# Mutating a nanobody against a Chlamydia anti-sigma factor antagonist

The target was an anti-sigma factor antagonist from Chlamydia.

Target sequence, possibly a single domain: MEWIAREYKNIFIVSLKGDMDAVTVPALEEFLTKSIAKGRVNVLLNMEKVFYMSSAGLRTLLSLAKLTQNHNGKLCICCLRDEVADIIRIAGLDKVITIRKAEQESFSDF

Starting nanobody, numbered sequentially along the chain: EVQLVESGGGVVQPGRSLRLSCAASGFNFPFYFMHWVRQAPGKGLEWIGNILLKVITDYNPSLKSLVTISRDDSTNTLYLQMNSLRAEDTAIYYCARSDPIDDDGSDPLGLIDSWGKGTLVTVSS

This is the structural model for those sequences.
């Protein structure tokens, strides 16, 4: 799992690449947890290059969304591939995290 | 205020099935692990299992074949389905929650931050 982080206005945009599973998510979770603690509380995850999502990935997304909310911020997701979007919808995560098709569509959510 | 209210307990015959419910309020229900825990007369607490979101479940291996945990986030309700009940399933059954942020893989009982009052299930002929 790799990522590239950048800022746009008050939004911390993190473009993810690779699978989200029990092996790969601990490093990402540590990075985002530290970033949120430093004040980057408005997080947009671009998941265009994420091809697989496990239950550990779902738990991690929920925990990070909750953590941003605890810091008076928000976590949003964009650019989901259909297979990952289906997993997120079946789990019900789409009802607690805002999901958009593209990064630009997400900017007004912050 | 966090409130967890169990219902569906009572006296049932051996071999029957029973579904318990837990009504949750005062917190953002979809963001939490929800647990079932039981305590038989004169015994310690026995963790039954938990659920996060609709699909992430974990069970006590000794009970896995007998129980199913589910939740309905639209009604903030947690369920426990128990099948083929035996006398040893007589216990007070508790609804509980834990924060996924606190989850470090340790004992689930140690992570619980809120408990219901419990509902009594008596399995007797």
């Amino acid at each position: 799992m790799e990522w590239i982080a950048r800022e746009y206005k008050n939004i911390f945009i993190v473009s993810l690449k690779g699978d989200m599973d029990a092996v790969t998510v601990p490093a990402l979770e540590e990075f985002l947890t530290k970033s949120i603690a430093k004040g980057r509380v408005n997080v947009l995850l671009n998941m265009e290059k994420v091809f697989y999502m496990s239950s550990a990935g779902l738990r991690t997304l929920l925990s990070l969304a909750k953590l941003t909310q605890n810091h008076n911020g928000k976590l949003c997701i964009c650019c989901l591939r259909d297979e990952v979007a289906d997993i997120i919808r079946i789990a019900g995560l789409d009802k607690v995290i805002t999901i958009r098709k593209a990064e630009q569509e997400s900017f007004s959510d912050f | 205020e966090v409130q967890l209210v169990e219902s569906g307990g009572g006296v049932v015959q051996p071999g029957r099935s029973l579904r318990l419910s837990c009504a949750a309020s005062g917190f953002n229900f979809p963001f939490y692990f929800m647990h079932w825990v039981r305590q038989a007369p004169g015994k310690g607490l026995e963790w039954i299992g938990n659920i996060l979101l609709k699909v992430i479940t974990d069970y006590n291996p000794s009970l896995k074949s007998l129980v199913t945990i589910s939740r309905d986030d639209s009604t903030n309700t947690l369920y426990l389905q128990m099948n083929s009940l035996r006398a040893e399933d007589t216990a007070i059954y508790y609804c509980a929650r834990s924060d996924p942020i606190d989850d470090d893989g340790s004992d689930p009982l140690g992570l619980i931050d809120s408990w219901g009052k419990g509902t009594l299930v008596t399995v007797s002929s």

All structures described here were modelled, and the binding outcomes drawn from them are predictions rather than measurements.

1. The Pro100Ile mutant, altered in CDR3, was predicted to bind more tightly than the starting nanobody and became the parent, the design on which further mutations were made. Proline had rested against target Lys66, whereas isoleucine lay against Leu62 and Ser63. Binder Tyr32 and Asp99 stopped packing against Lys66, but the new hydrophobic contact with Leu62 probably outweighed that loss.

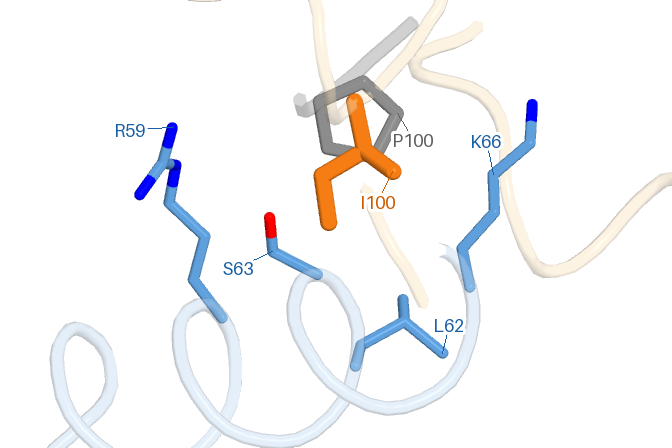
Pro100Ile is shown with the old side chain in gray, the new one in orange, and target Arg59, Leu62, Ser63 and Lys66 in blue. Dashes in these pictures mark polar contacts in a single prediction; the description keeps to bonds found in a majority of the models.

2. The binder carrying Ile56Gln in CDR2 underperformed the parent in predicted binding and was dropped. Isoleucine had sat against target Ser55, while the polar glutamine only grazed Ser55 and Arg59. Binder Lys54 also came close to target Lys95, so looser packing and charge repulsion may both have contributed.

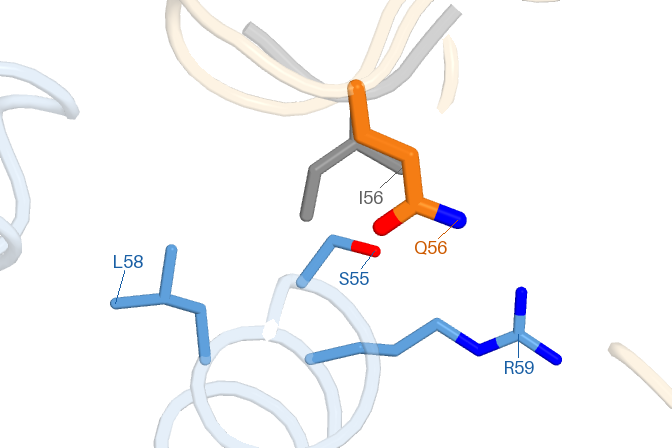
Ile56Gln is shown with target Ser55, Leu58 and Arg59.

3. Against the target, the mutant combining Val55Trp in CDR2 and Ile100Tyr in CDR3 was predicted to perform far worse than the parent, which was kept. Valine had touched target Ile90 and Ala91, and isoleucine Leu62 and Ser63, but the mutant could not be placed reliably. Either aromatic ring may have been too bulky; their effects could not be separated.

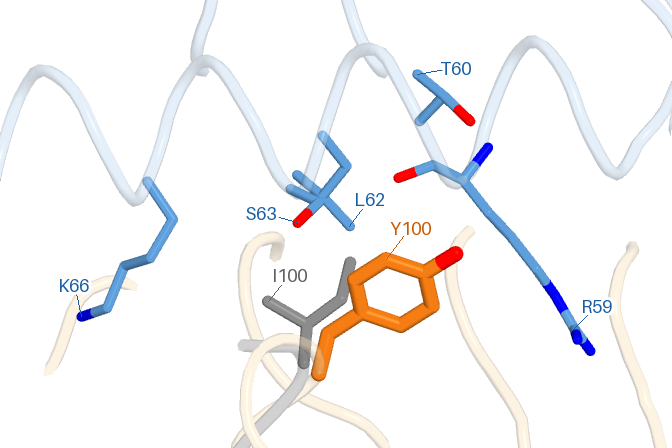
Ile100Tyr is shown with target Arg59, Thr60, Leu62, Ser63 and Lys66.

4. Leu52Asp in CDR2 was computed to be strongly unfavorable and was discarded. Leucine had lain against target Arg59 and Leu62, and with aspartate no dependable binding arrangement emerged. A nearby arginine can make an acid look attractive, but burying a charge beside Leu62 probably cost more than any pairing could repay.

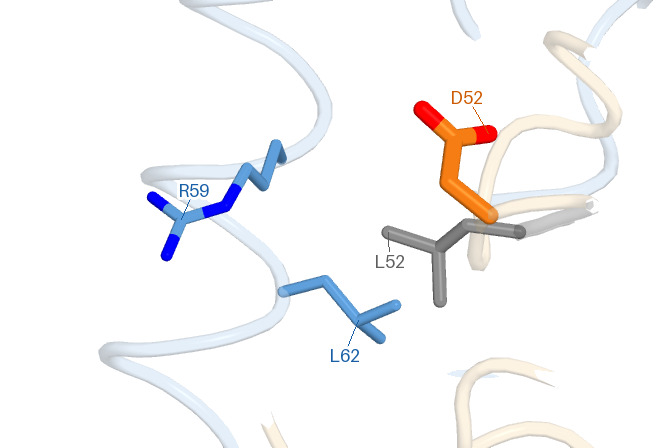
Leu52Asp is overlaid on the parent's pose, beside target Arg59 and Leu62.

5. The Phe31Glu mutant, altered in CDR1, was predicted to bind less tightly than the parent and was not kept. The ring had covered target Leu62, Ala65, Lys66, Gln69 and Val96. Glutamate reached only Lys66 and Val96, although it formed a salt bridge with the lysine. Binder Pro30 also lost contact with Val96, and binder Tyr32 lost its hydrogen bond to Lys66. The charge pair apparently could not replace broad packing.

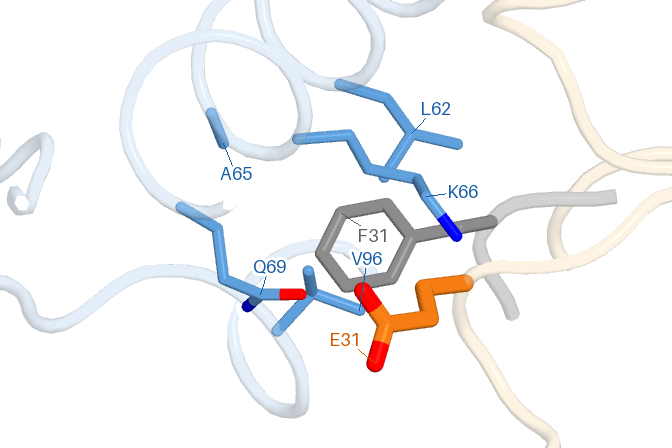
Phe31Glu is shown with target Leu62, Ala65, Lys66, Gln69 and Val96.

6. The binder carrying Phe31Lys fell far short of the parent in predicted binding and was dropped. Without the ring spanning the patch around target Leu62 and Val96, the modelled complex became uncertain. Repulsion from target Lys66, added to lost packing, could explain why lysine fared worse than glutamate.

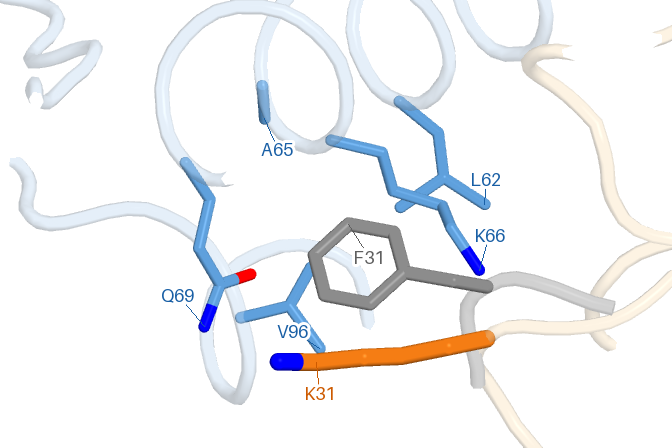
Phe31Lys is shown with target Leu62, Ala65, Lys66, Gln69 and Val96.

7. Against the target, Phe31Tyr together with Leu53Phe in CDR2 was predicted to perform far worse, so the parent stood. Binder Leu53 had nestled among target Leu62, Ala91 and Leu93, sharing Leu62 with binder Phe31. The mutant gave no trustworthy complex. Enlarging both side chains may have crowded a close fit, but neither mutation could be blamed individually.

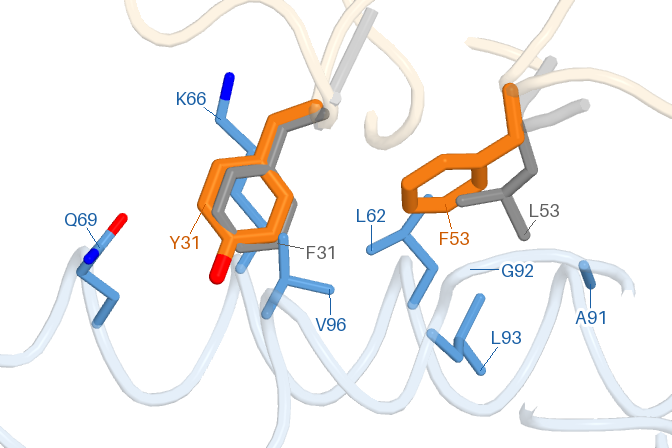
Phe31Tyr and Leu53Phe are shown with target residues including Leu62, Lys66, Ala91, Leu93 and Val96.

8. Pro30Ile in CDR1 was computed to be favorable, and this mutant became the parent. Both residues touched target Val96, so the contacts alone did not explain the gain. Isoleucine may have fitted the valine more closely, or removing proline's backbone constraint may have let the loop settle.

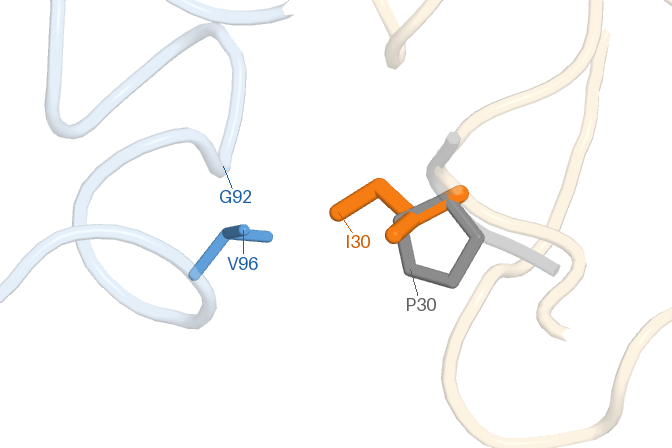
Pro30Ile is shown with target Gly92 and Val96.

9. The Ile30Gly mutant was predicted to bind less tightly than the parent and was set aside. Where isoleucine had pressed against target Val96, glycine merely brushed Val96 and Leu62. Binder Asp103 gained contact with target Arg59, apparently without compensating. Position 30 seemed to benefit from a nonpolar side chain, since backbone freedom alone did not suffice.

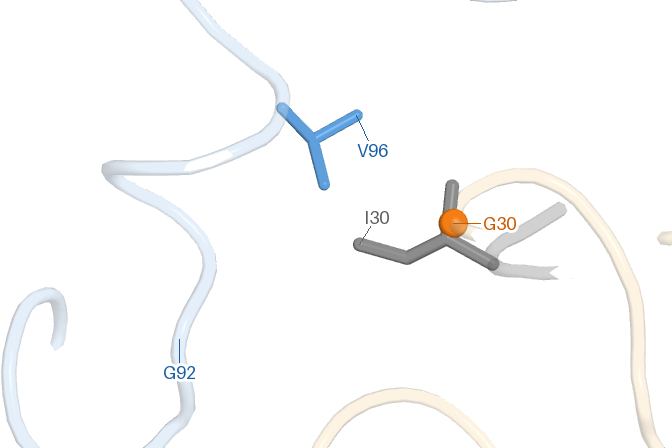
Ile30Gly is shown with target Gly92 and Val96.

10. The binder carrying Val55Ala in CDR2 and Asp103Ser in CDR3 greatly underperformed the parent in predicted binding and was dropped. Valine had contacted target Ile90 and Ala91, and aspartate had formed a salt bridge with Arg59. Neither replacement held a consistent contact, and binder Ile101 lost target Leu67. Lost hydrophobic packing, the lost charge pair, or both could have been responsible.

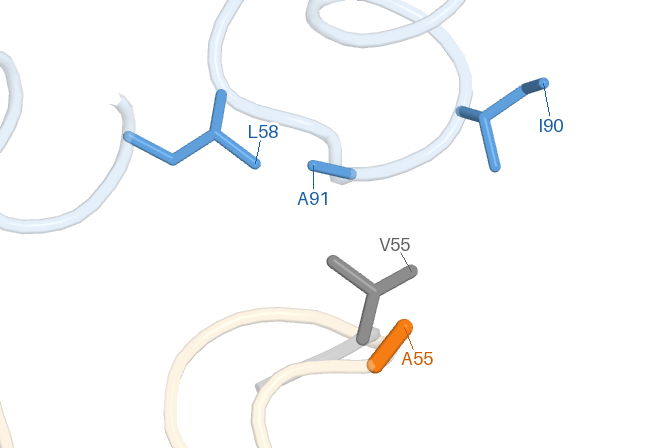
Val55Ala is shown with target Leu58, Ile90 and Ala91.

11. Against the target, Phe33Tyr in CDR1 with Lys54Leu in CDR2 was predicted to perform better than the parent, and both mutations were carried forward. Tyrosine only skimmed target Arg59, against which phenylalanine had packed. Leucine kept lysine's packing and backbone-to-backbone hydrogen bond with target Ala91. These contacts offered no clear explanation. Removing a positive charge near target Lys95 may have helped, but neither mutation was tested alone.

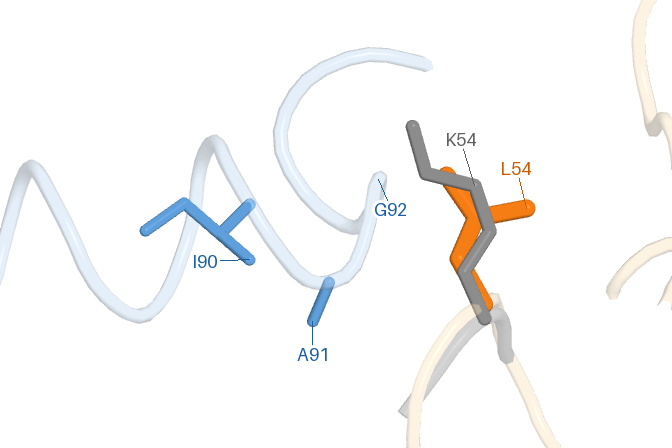
Lys54Leu is shown with target Ile90, Ala91 and Gly92.

12. Leu54Asn with Asp103Leu was computed to be unfavorable, leaving the parent unchanged. Asparagine still touched target Ala91, but a hydrogen bond to the backbone of Ile90 replaced the backbone pairing with Ala91. Binder position 103 lost its faint contact with target Arg59. Binder Val55, Ile56 and Ile100 also lost their packing against target Ile90, Leu58 and Arg59, respectively, suggesting a wider loosening that either mutation could have caused.

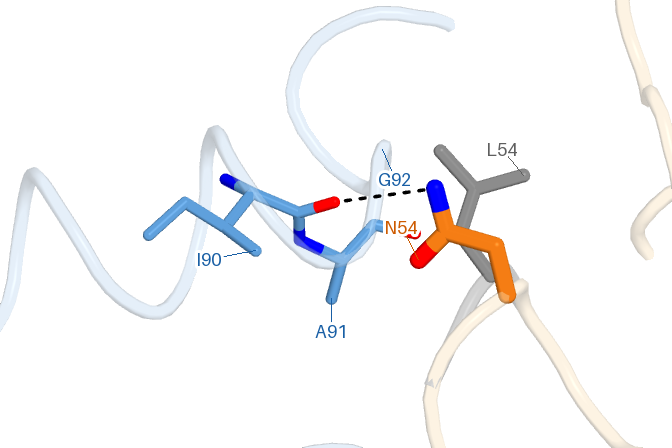
Leu54Asn is shown with target Ile90, Ala91 and Gly92.

13. The Ile30Leu mutant was predicted to bind less tightly than the parent, so isoleucine stayed. Leucine kept contact with target Val96 and added Lys95, which also formed a salt bridge with binder Asp73. However, binder Phe31 lost contact with target Gln69. The differently branched side chain may have shifted the neighboring ring, at a cost the added contacts did not cover.

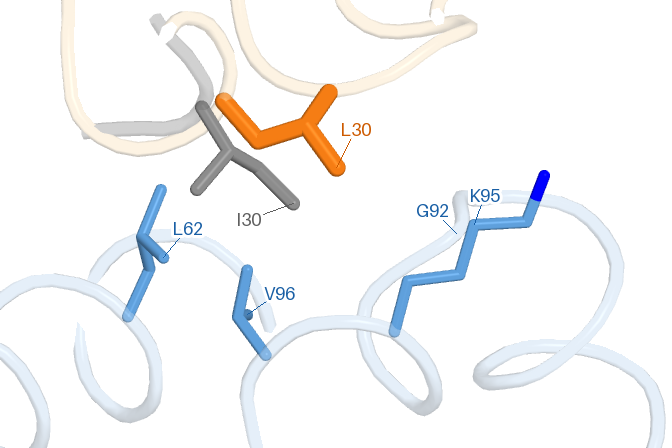
Ile30Leu is shown with target Leu62, Gly92, Lys95 and Val96.

14. The binder carrying Phe31Val fell far below the parent in predicted binding and was discarded. Valine still touched target Leu62, Lys66 and Val96 but no longer reached Ala65 or Gln69. Hydrophobicity alone seemed insufficient: like glutamate and lysine, valine lacked the broad, flat surface of the ring.

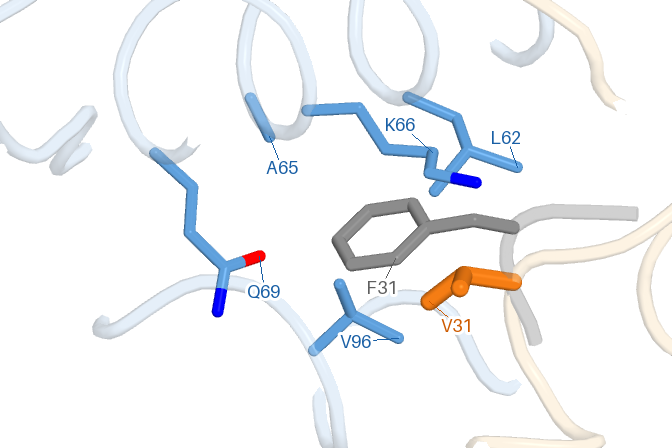
Phe31Val is shown with target Leu62, Ala65, Lys66, Gln69 and Val96.

15. Against the target, Ile100Thr with Ile101Arg, both in CDR3, was predicted to perform worse, and the parent was retained. Binder Ile100 had by now packed against target Arg59, Leu62, Ser63 and Lys66, and binder Ile101 against Lys66 and Leu67. Threonine instead made a hydrogen bond to Ser63 and a backbone hydrogen bond with Arg59, while arginine found no lasting partner. The polar contacts apparently did not repay the packing lost across both positions.

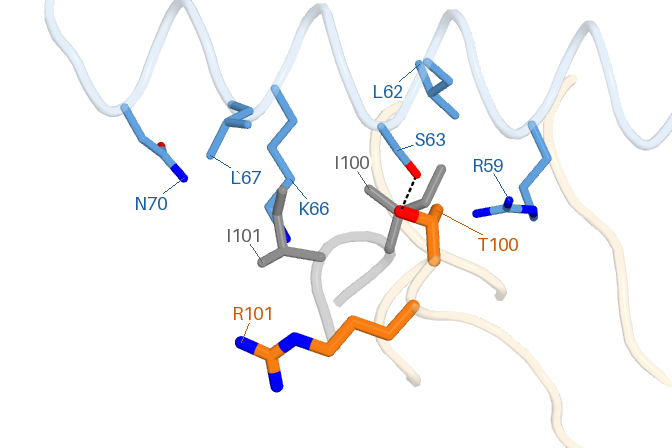
Ile100Thr and Ile101Arg are shown with target Arg59, Leu62, Ser63, Lys66, Leu67 and Asn70.

16. Leu52Ile in CDR2 was computed to have essentially no effect on binding, and leucine was kept. Isoleucine preserved the contacts with target Arg59 and Leu62. Binder Leu53 gained target Leu58, while binder Ile100 and Ile101 lost Arg59 and Leu67, respectively. Taken with the aspartate result, this suggested that nonpolar character mattered more than exact branching at position 52.

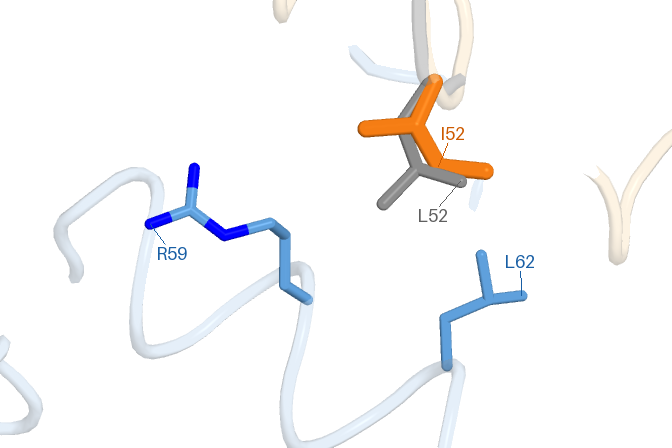
Leu52Ile is shown with target Arg59 and Leu62.

The best design overall was mutant 11, which carried Pro30Ile, Phe33Tyr, Lys54Leu and Pro100Ile. It was predicted to bind far better than the starting nanobody, and its interface was modelled with confidence.

Final sequence: EVQLVESGGGVVQPGRSLRLSCAASGFNFIFYYMHWVRQAPGKGLEWIGNILLLVITDYNPSLKSLVTISRDDSTNTLYLQMNSLRAEDTAIYYCARSDIIDDDGSDPLGLIDSWGKGTLVTVSS

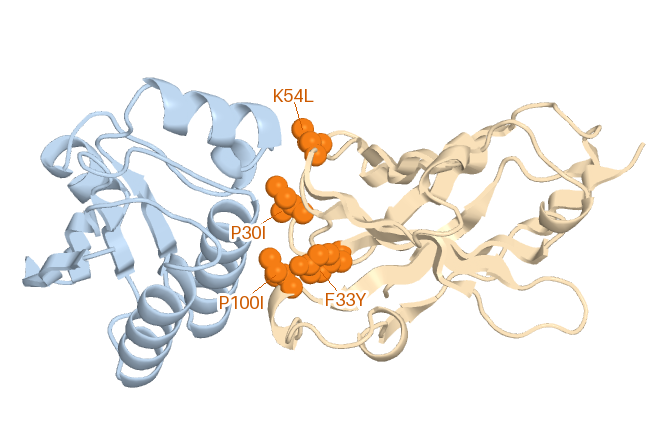
The final complex is shown with the target in pale blue, the binder in pale orange, and side chains that differ from the start as orange spheres.

For this target, the predictions favored a largely nonpolar binder surface fitted closely to its helices. In CDR1, they favored phenylalanine at position 31, spanning target Leu62, Ala65, Lys66, Gln69 and Val96, and isoleucine at 30 against Val96. In CDR2, leucine or isoleucine suited position 52, while binder Leu53, Leu54, Val55 and Ile56 covered the surface around target Leu58, Ile90 and Ala91, with a backbone hydrogen bond from position 54 to Ala91. In CDR3, isoleucines at 100 and 101 lay along the target helix from Arg59 to Leu67. Binder Tyr32 and Asp99 added a hydrogen bond and a salt bridge to target Lys66, although neither was tested by mutation.

The predictions argued against charged or smaller residues at binder position 31, aspartate at 52, glutamine at 56, and proline, glycine or leucine at 30. Less certainly, because the mutations came in pairs, they discouraged aromatic bulk at 53, 55 and 100, alanine at 55, asparagine at 54, and polar residues at 100 and 101. Wherever a new salt bridge or hydrogen bond came at the expense of existing packing, predicted binding was weaker.